Q: What chemical problem does this site pose for a binder?

A: The target is a ribosomal protein L23/L25 N-terminal domain-containing protein from Boreoeutheria, possibly just one domain of it. The site mixes greasy side chains with acidic ones, so a binder has to cover a nonpolar surface while accommodating the charges beside it. All the structures and binding effects discussed here are computed, and none is measured.

Q: The target sequence is: VQKKEDATSPNSDGPPKTLRLRRQPKISSKERPRRNQLGHSAIIKFPLTTESAMKKIEDNNTLVFIVDVKANKHQIKQALKKLYDIDVAKVNTSIRPDGEKEAYVRLAPDYDALDVANKIGII

The starting design, a 63-residue minibinder, is: SKEEIRIKIYKLRIMLSRLERKEEMLEREKRGNDEEIESMIEYVRSLKRIARRRIRRLERMLQ

Backbone model:
Amino acid sequence: VQKKEDATSPNSDGPPKTLRLRRQPKISSKERPRRNQLGHSAIIKFPLTTESAMKKIEDNNTLVFIVDVKANKHQIKQALKKLYDIDVAKVNTSIRPDGEKEAYVRLAPDYDALDVANKIGII
Amino acid sequence: SKEEIRIKIYKLRIMLSRLERKEEMLEREKRGNDEEIESMIEYVRSLKRIARRRIRRLERMLQ
């Protein structure tokens, strides 16, 4: 048997895995490097859509997210600033009986929670 | 301040239009039982309801 095809899969020229997937952890971040913050989307999982959560958007300038249980308030604040470019006035967290962590994120007065929630929903 | 209220209503109507388009996109991408897309659709619908309520409150202030 002989297949001496160029041995390698020549048809895989496009993106050689050598693109080093770990290529640049975006370290070339032009603005400022944020190590450990590269998994910001992993910290912020998804916004809650319960009636009480939506009421906080409407009445309290507050967004409610499910976040990584291991994330502390500072990490949540930084993740939101990086992902959505918003300034957070205060973060309160609570752990649900099922083990998930909820983050209640009150925005600075310059930001409207509905506008920010809309930005998040479009993404 | 009535002019400020009108500007707020205008911005909310633009927001509603964008949310409607996002909802349509998500419905087209939904296949089977994609729970993540369904959750996002519900989120978008909730935001539309809030925006509509805010518009109604602002319209009452103009009267």
């Amino acid at each position: 048997v002989q297949k001496k095809e160029d041995a390698t899969s020549p048809n895989s020229d496009g993106p050689p895995k050598t693109l080093r997937l770990r290529r640049q952890p975006k370290i070339s971040s032009k603005e400022r490097p944020r190590r450990n913050q590269l998994g910001h989307s992993a910290i912020i999982k998804f916004p809650l859509t319960t009636e009480s959560a939506m009421k906080k958007i409407e009445d309290n300038n507050t967004l409610v997210f499910i976040v990584d249980v291991k994330a502390n308030k500072h990490q949540i604040k930084q993740a939101l600033k990086k992902l959505y470019d918003i300034d957070v006035a205060k973060v309160n967290t609570s752990i649900r009986p099922d083990g998930e962590k909820e983050a209640y994120v009150r925005l600075a007065p310059d930001y409207d929670a509905l506008d920010v929630a809309n930005k998040i929903g479009i993404i | 301040s009535k002019e400020e209220i009108r500007i707020k209503i205008y911005k909310l109507r633009i927001m509603l239009s964008r949310l409607e388009r996002k909802e349509e996109m998500l419905e087209r991408e939904k296949r089977g039982n994609d729970e993540e897309i369904e959750s996002m659709i519900e989120y978008v619908r909730s935001l539309k309801r809030i925006a509509r309520r805010r518009i109604r409150r602002l319209e009452r202030m103009l009267q």

How do they meet?

A: Two binder helices form the interface. The first lies against the target's Leu114, Asp115, Asn118 and Ile122. The second covers a nonpolar patch around the target's Met54, Ile57, Leu114 and Ala117, and offers arginines to its Glu58 and Asp112.

Q: One variant combines Y43D, L47M and I50H in the binder's second helix. All three original residues touch the target's Met54, with Tyr43 also reaching Pro47 and Leu47 and Ile50 reaching Leu114. What happens?

A: Predicted affinity decreases sharply, and no reliable binding mode emerges. Putting polar groups on a greasy patch is a plausible cause, though the three effects cannot be separated.

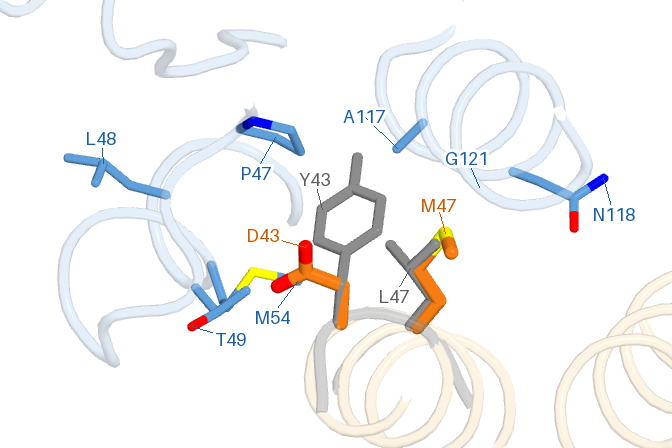
Y43D and L47M are overlaid on the earlier pose near target Pro47, Met54 and Ala117, with old side chains gray, new ones orange and target residues blue. Throughout, dashed lines are the polar contacts of just the one model drawn; the discussion ignores those that don't recur across predictions.

Q: What about Y43W alone? The tyrosine rests on the target's Pro47, Thr49, Met54, Ala117 and Gly121.

A: It is expected to enhance affinity, and becomes the best design so far. Tryptophan keeps those contacts, adds the target's Ile57 and hydrogen-bonds to the backbone of Ala117. The larger ring probably fills the space better while its NH anchors it.

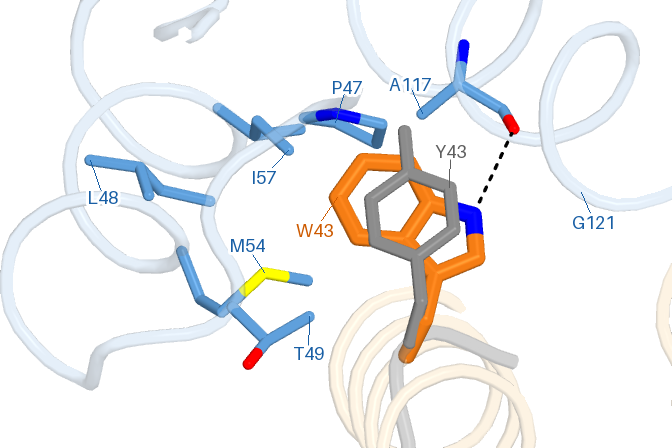
Y43W is shown with target Pro47, Met54, Ile57 and Ala117.

Q: With Trp43 in place, how does K22F fare? This first-helix lysine now only grazes the target's Gly121, Ile122 and Ile123.

A: Computed binding goes down steeply, and the binder cannot be placed with confidence. Such light contacts explain little, although a rigid ring may not fit where a flexible chain does.

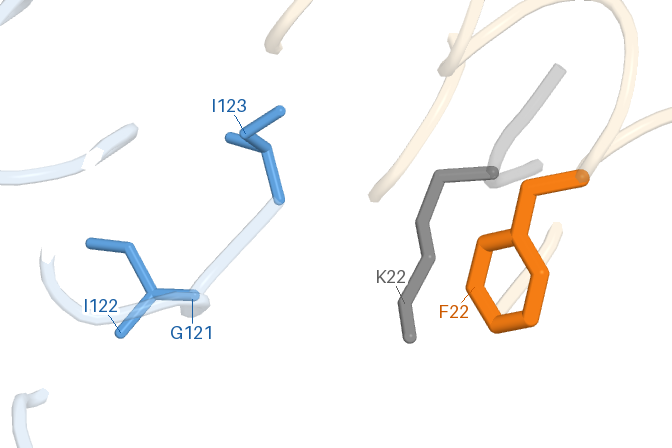
K22F is shown beside target Gly121, Ile122 and Ile123.

Q: And Y10R, at a first-helix position with no lasting target contact?

A: Predicted affinity is about the same, so Tyr10 stays. Arginine finds no partner on the target either.

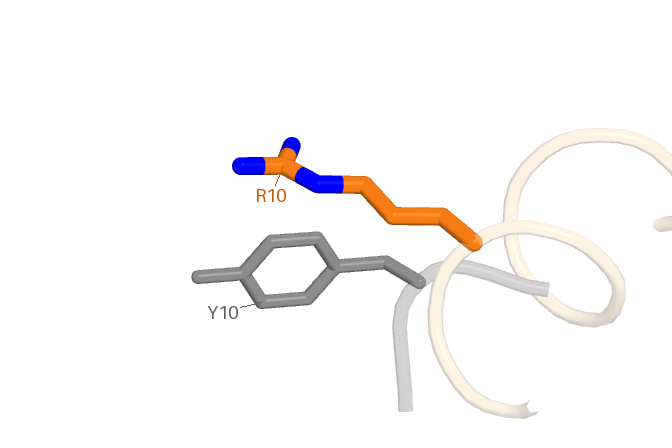
Y10R is shown with no target residue close enough to draw.

Q: The binder's Ser46, in the second helix, sits against the target's Met54. What does S46T do?

A: It is far inferior by the score. Threonine touches both Met54 and Thr49 on the target, but the binder's Trp43 and Leu47 lose their hold on Met54. The new contact appears to come at the expense of neighboring packing.

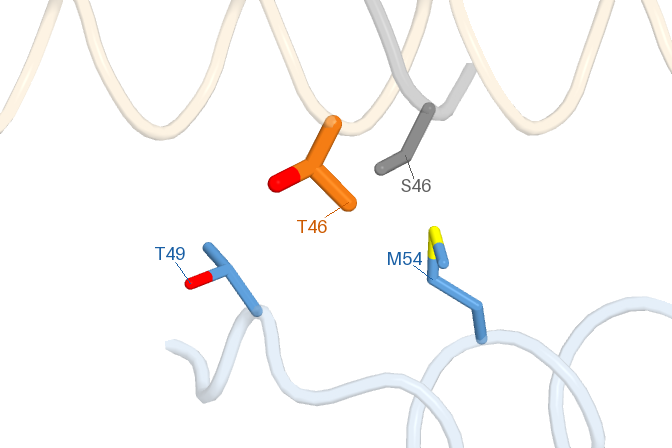
S46T is shown with target Thr49 and Met54.

Q: Further along that helix, Ala51 just brushes the target's Leu114. How about A51E?

A: It is expected to reduce affinity greatly, and the pose becomes uncertain. A carboxylate may be unwelcome beside a leucine on an already acidic surface.

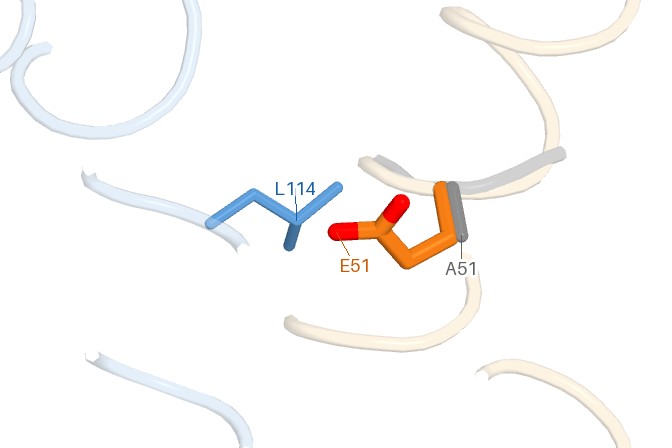
A51E is overlaid on the earlier pose beside target Leu114.

Q: Take M15F, W43Y and R53K together. Met15 in the first helix contacts the target's Leu114, Asp115 and Asn118, Trp43 covers the nonpolar patch, and Arg53 forms a salt bridge with the target's Glu58.

A: Computed binding goes down a long way, with no dependable pose. Returning to tyrosine undoes the earlier gain, but the other mutations may contribute too.

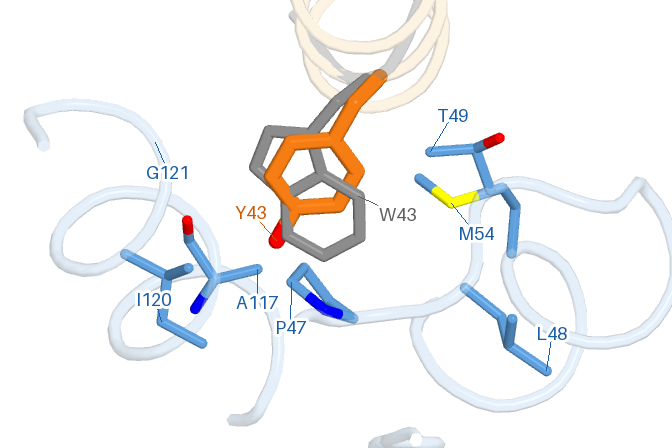
W43Y is overlaid on the earlier pose near target Pro47, Met54 and Ala117.

Q: What of W43I by itself, replacing the ring that spans the target's Pro47, Ile57 and Ala117?

A: Predicted affinity decreases greatly, and the complex is no longer well defined. Isoleucine is greasy, but probably too short to span this patch, and its side chain cannot make the hydrogen bond.

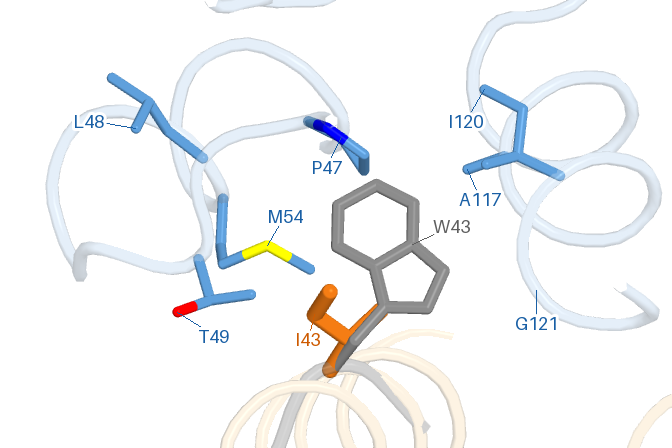
W43I is overlaid on the earlier pose near target Pro47, Met54 and Ala117.

Q: The binder's Ile50 nestles among the target's Met54, Ile57, Glu58 and Leu114. What follows from I50Y?

A: The variant is far inferior by the score and has no trustworthy pose. This enclosed spot likely lacks room for a long aromatic side chain.

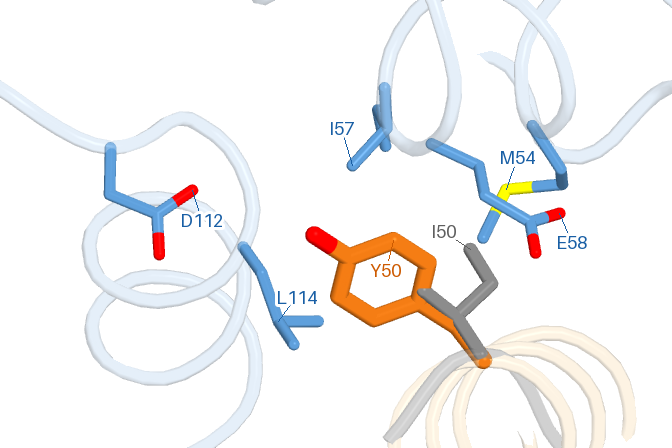
I50Y is shown among target Met54, Ile57, Glu58 and Leu114.

Q: Back at Ser46, against the target's Met54, what does S46A do?

A: Computed binding goes down, though less than with threonine. Alanine also touches the target's Thr49 and Met54, and the binder's Leu47 again loses Met54. Since both a smaller and a larger residue do this, bulk alone cannot explain it. Serine's particular shape and polarity may matter.

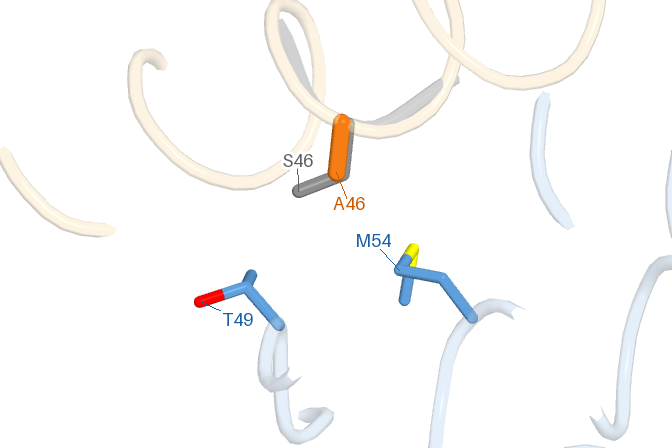
S46A is shown near target Thr49 and Met54, with the old binder overlaid on the new pose.

Q: The binder's Arg54, in the second helix, pairs with the target's Asp112 and lies against Leu114. What about R54L?

A: It is expected to reduce affinity substantially. Leucine only skims the target's Glu58 and Leu114, and the salt bridge is gone. Arginine seems to do two jobs, pairing its charged tip and packing its stem.

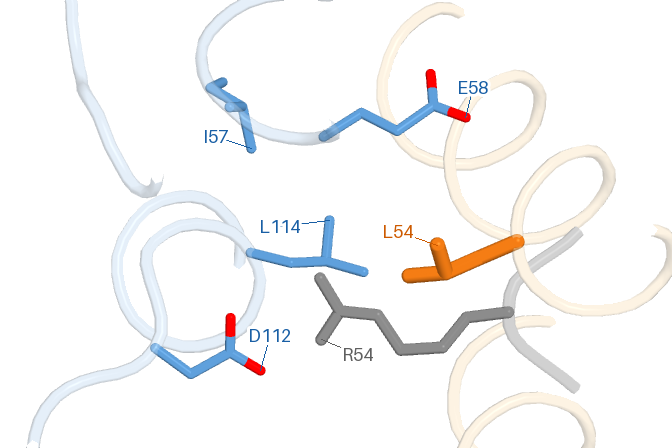
R54L is shown near target Glu58, Asp112 and Leu114.

Q: Next door, Arg53 pairs with the target's Glu58. How does R53E come out?

A: Predicted affinity decreases steeply, leaving no convincing pose. The reversal presumably turns attraction into repulsion between two carboxylates.

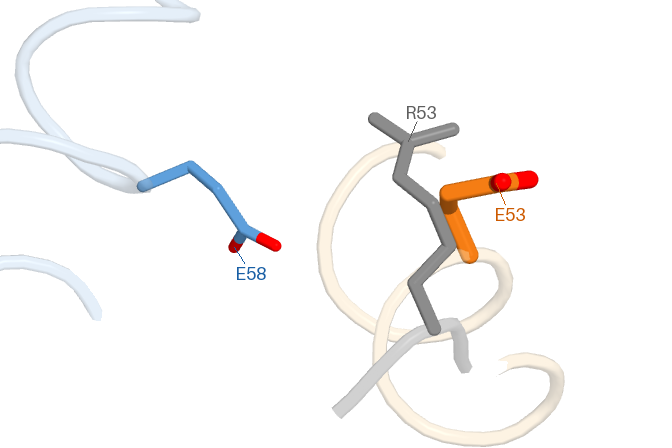
R53E is shown with target Glu58.

Q: And R54M, replacing the arginine that contacts the target's Asp112 and Leu114?

A: This is far inferior by the score. Like leucine, methionine makes only glancing contact with the target's Glu58 and Leu114. A longer, flexible chain apparently cannot stand in for the charge.

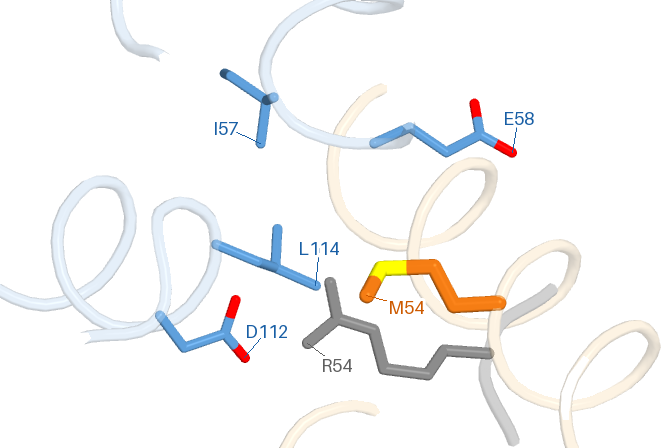
R54M is shown near target Glu58, Asp112 and Leu114.

Q: Another variant combines K22H, A51L and R54N. Lys22 lightly touches the target's tail, Ala51 brushes its Leu114, and Arg54 pairs with its Asp112.

A: Computed binding goes down sharply, and the binder's placement is uncertain. Losing the Arg54 charge would fit the single mutations there, but any of the three could contribute.

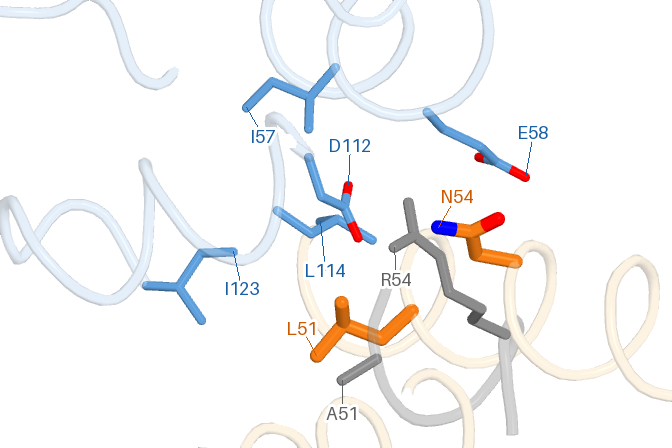
R54N and A51L are shown near target Glu58, Asp112 and Leu114.

Q: Consider R18E, E29M and E42R. Arg18 and Glu29 in the first helix have no stable target contact, and Glu42 in the second grazes the target's Thr49.

A: Predicted affinity increases, and all three carry forward in the best design so far. Glu18 lightly touches the target's Asn118, while Met29 and Arg42 make no lasting contact. The binder's Lys22 gains a hydrogen bond to Asn118, which may help, but no single mutation can be credited.

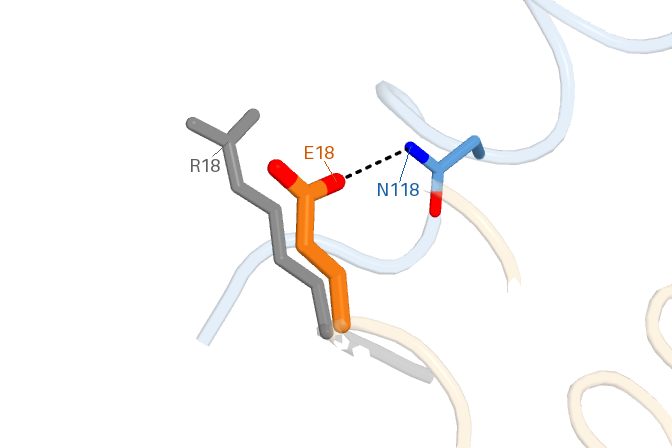
R18E is shown beside target Asn118.

Q: On that design, what does S39M do? This second-helix serine has only a faint contact with the target's Thr49.

A: It is superior by the score and becomes the best design so far. Methionine reaches the target's Phe46, on a strand at the edge of the site. It probably extends the nonpolar interface to a ring that serine cannot reach.

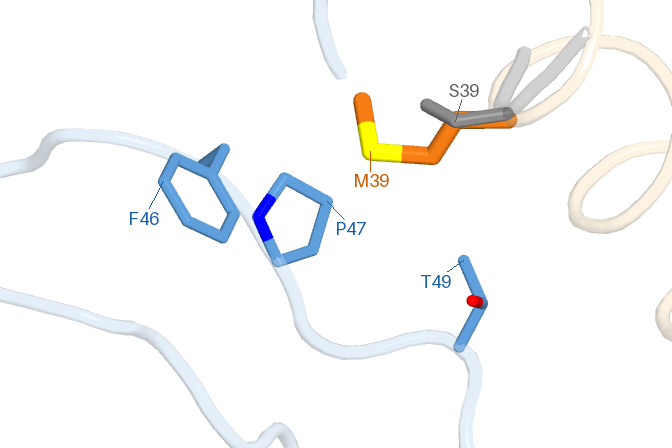
S39M is shown with target Phe46, Pro47 and Thr49.

Q: How about E3R, E4M and S17R, all at first-helix positions without a persistent target contact?

A: Computed binding is essentially unchanged, and they are not kept. The new residues stay clear of the target too, which likely explains why the added positive charge brings nothing.

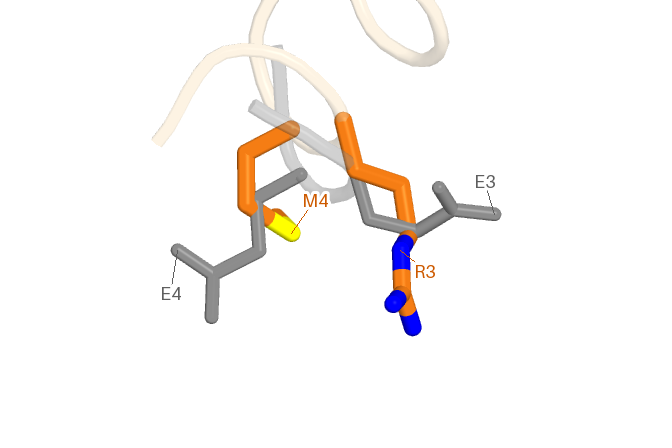
E3R and E4M are shown with no target residue close enough to draw.

Q: Val44 is next to Trp43 in the binder but has no regular target contact. What happens with V44T?

A: Predicted affinity holds about level, so valine stays. Threonine is similar in shape and also makes no lasting contact.

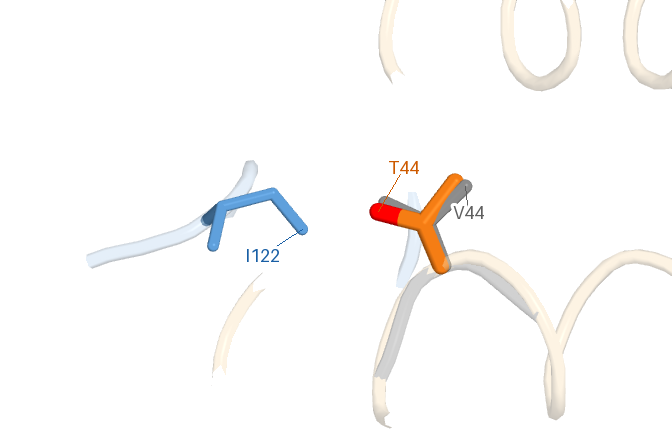
V44T is shown near target Ile122, with the old binder overlaid on the new pose.

Q: What about M15T, L19Y and I50M together? Met15 lies on the target's Leu114, Asp115 and Asn118, Leu19 grazes Asn118, and Ile50 sits between its Met54 and Leu114.

A: The combination is expected to reduce affinity greatly, and yields no credible pose. It may disturb packing on both helices at once, but the cause cannot be pinned on one mutation.

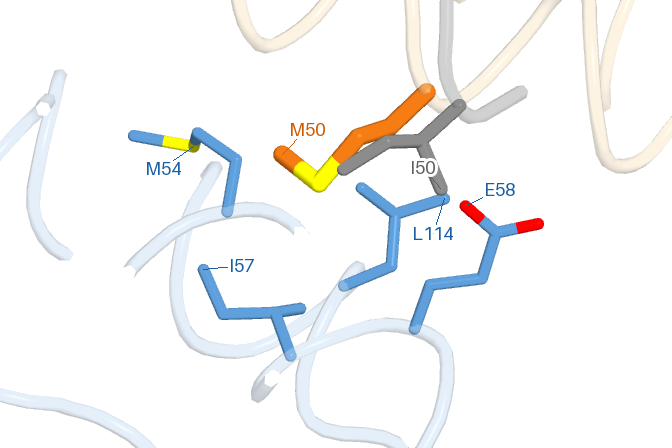
I50M is shown among target Met54, Ile57, Glu58 and Leu114.

Q: Which design is best overall?

A: The one carrying R18E, E29M, S39M, E42R and Y43W. It is far superior to the start by the score, and its interface is predicted with confidence.

Its sequence is: SKEEIRIKIYKLRIMLSELERKEEMLERMKRGNDEEIEMMIRWVRSLKRIARRRIRRLERMLQ

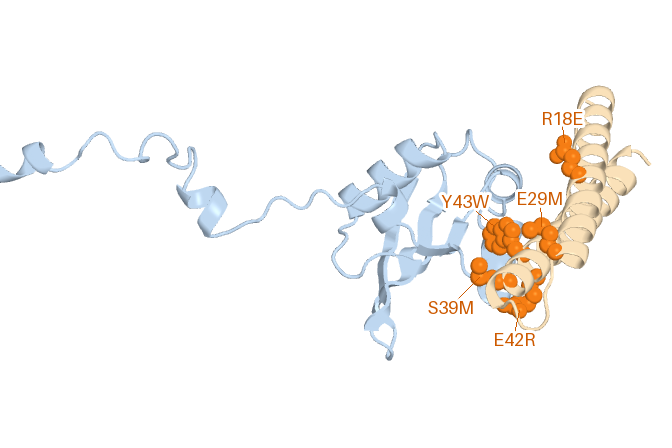
The final complex is shown with the target pale blue, the binder pale orange and the side chains that differ from the start as orange spheres.

Q: So what does this target want from a binder?

A: The predictions favor a closely fitted nonpolar center with positive charges beside it. Binder position 43 suits tryptophan, a broad ring that covers the patch and hydrogen-bonds to the backbone of the target's Ala117. Leu47 and Ile50 pack against the target's Met54 and Leu114, and position 46 does best as serine among the residues tried. Arginines at 53 and 54 meet the target's Glu58 and Asp112.

Around that center, the binder's Met39 reaches the target's Phe46 and Met40 rests on its Ile122. Met15 lies on the target's Leu114, Asp115 and Asn118, and Lys22 hydrogen-bonds to the backbone of Asn118. Met15 and Leu47 are never changed alone and Met40 is never changed, so their preferences are less certain.

The predictions argue against isoleucine at binder position 43, aromatic rings at 22 or 50, acids at 51 or 53, and uncharged replacements at 54. Mutations confined to positions with no target contact make little difference.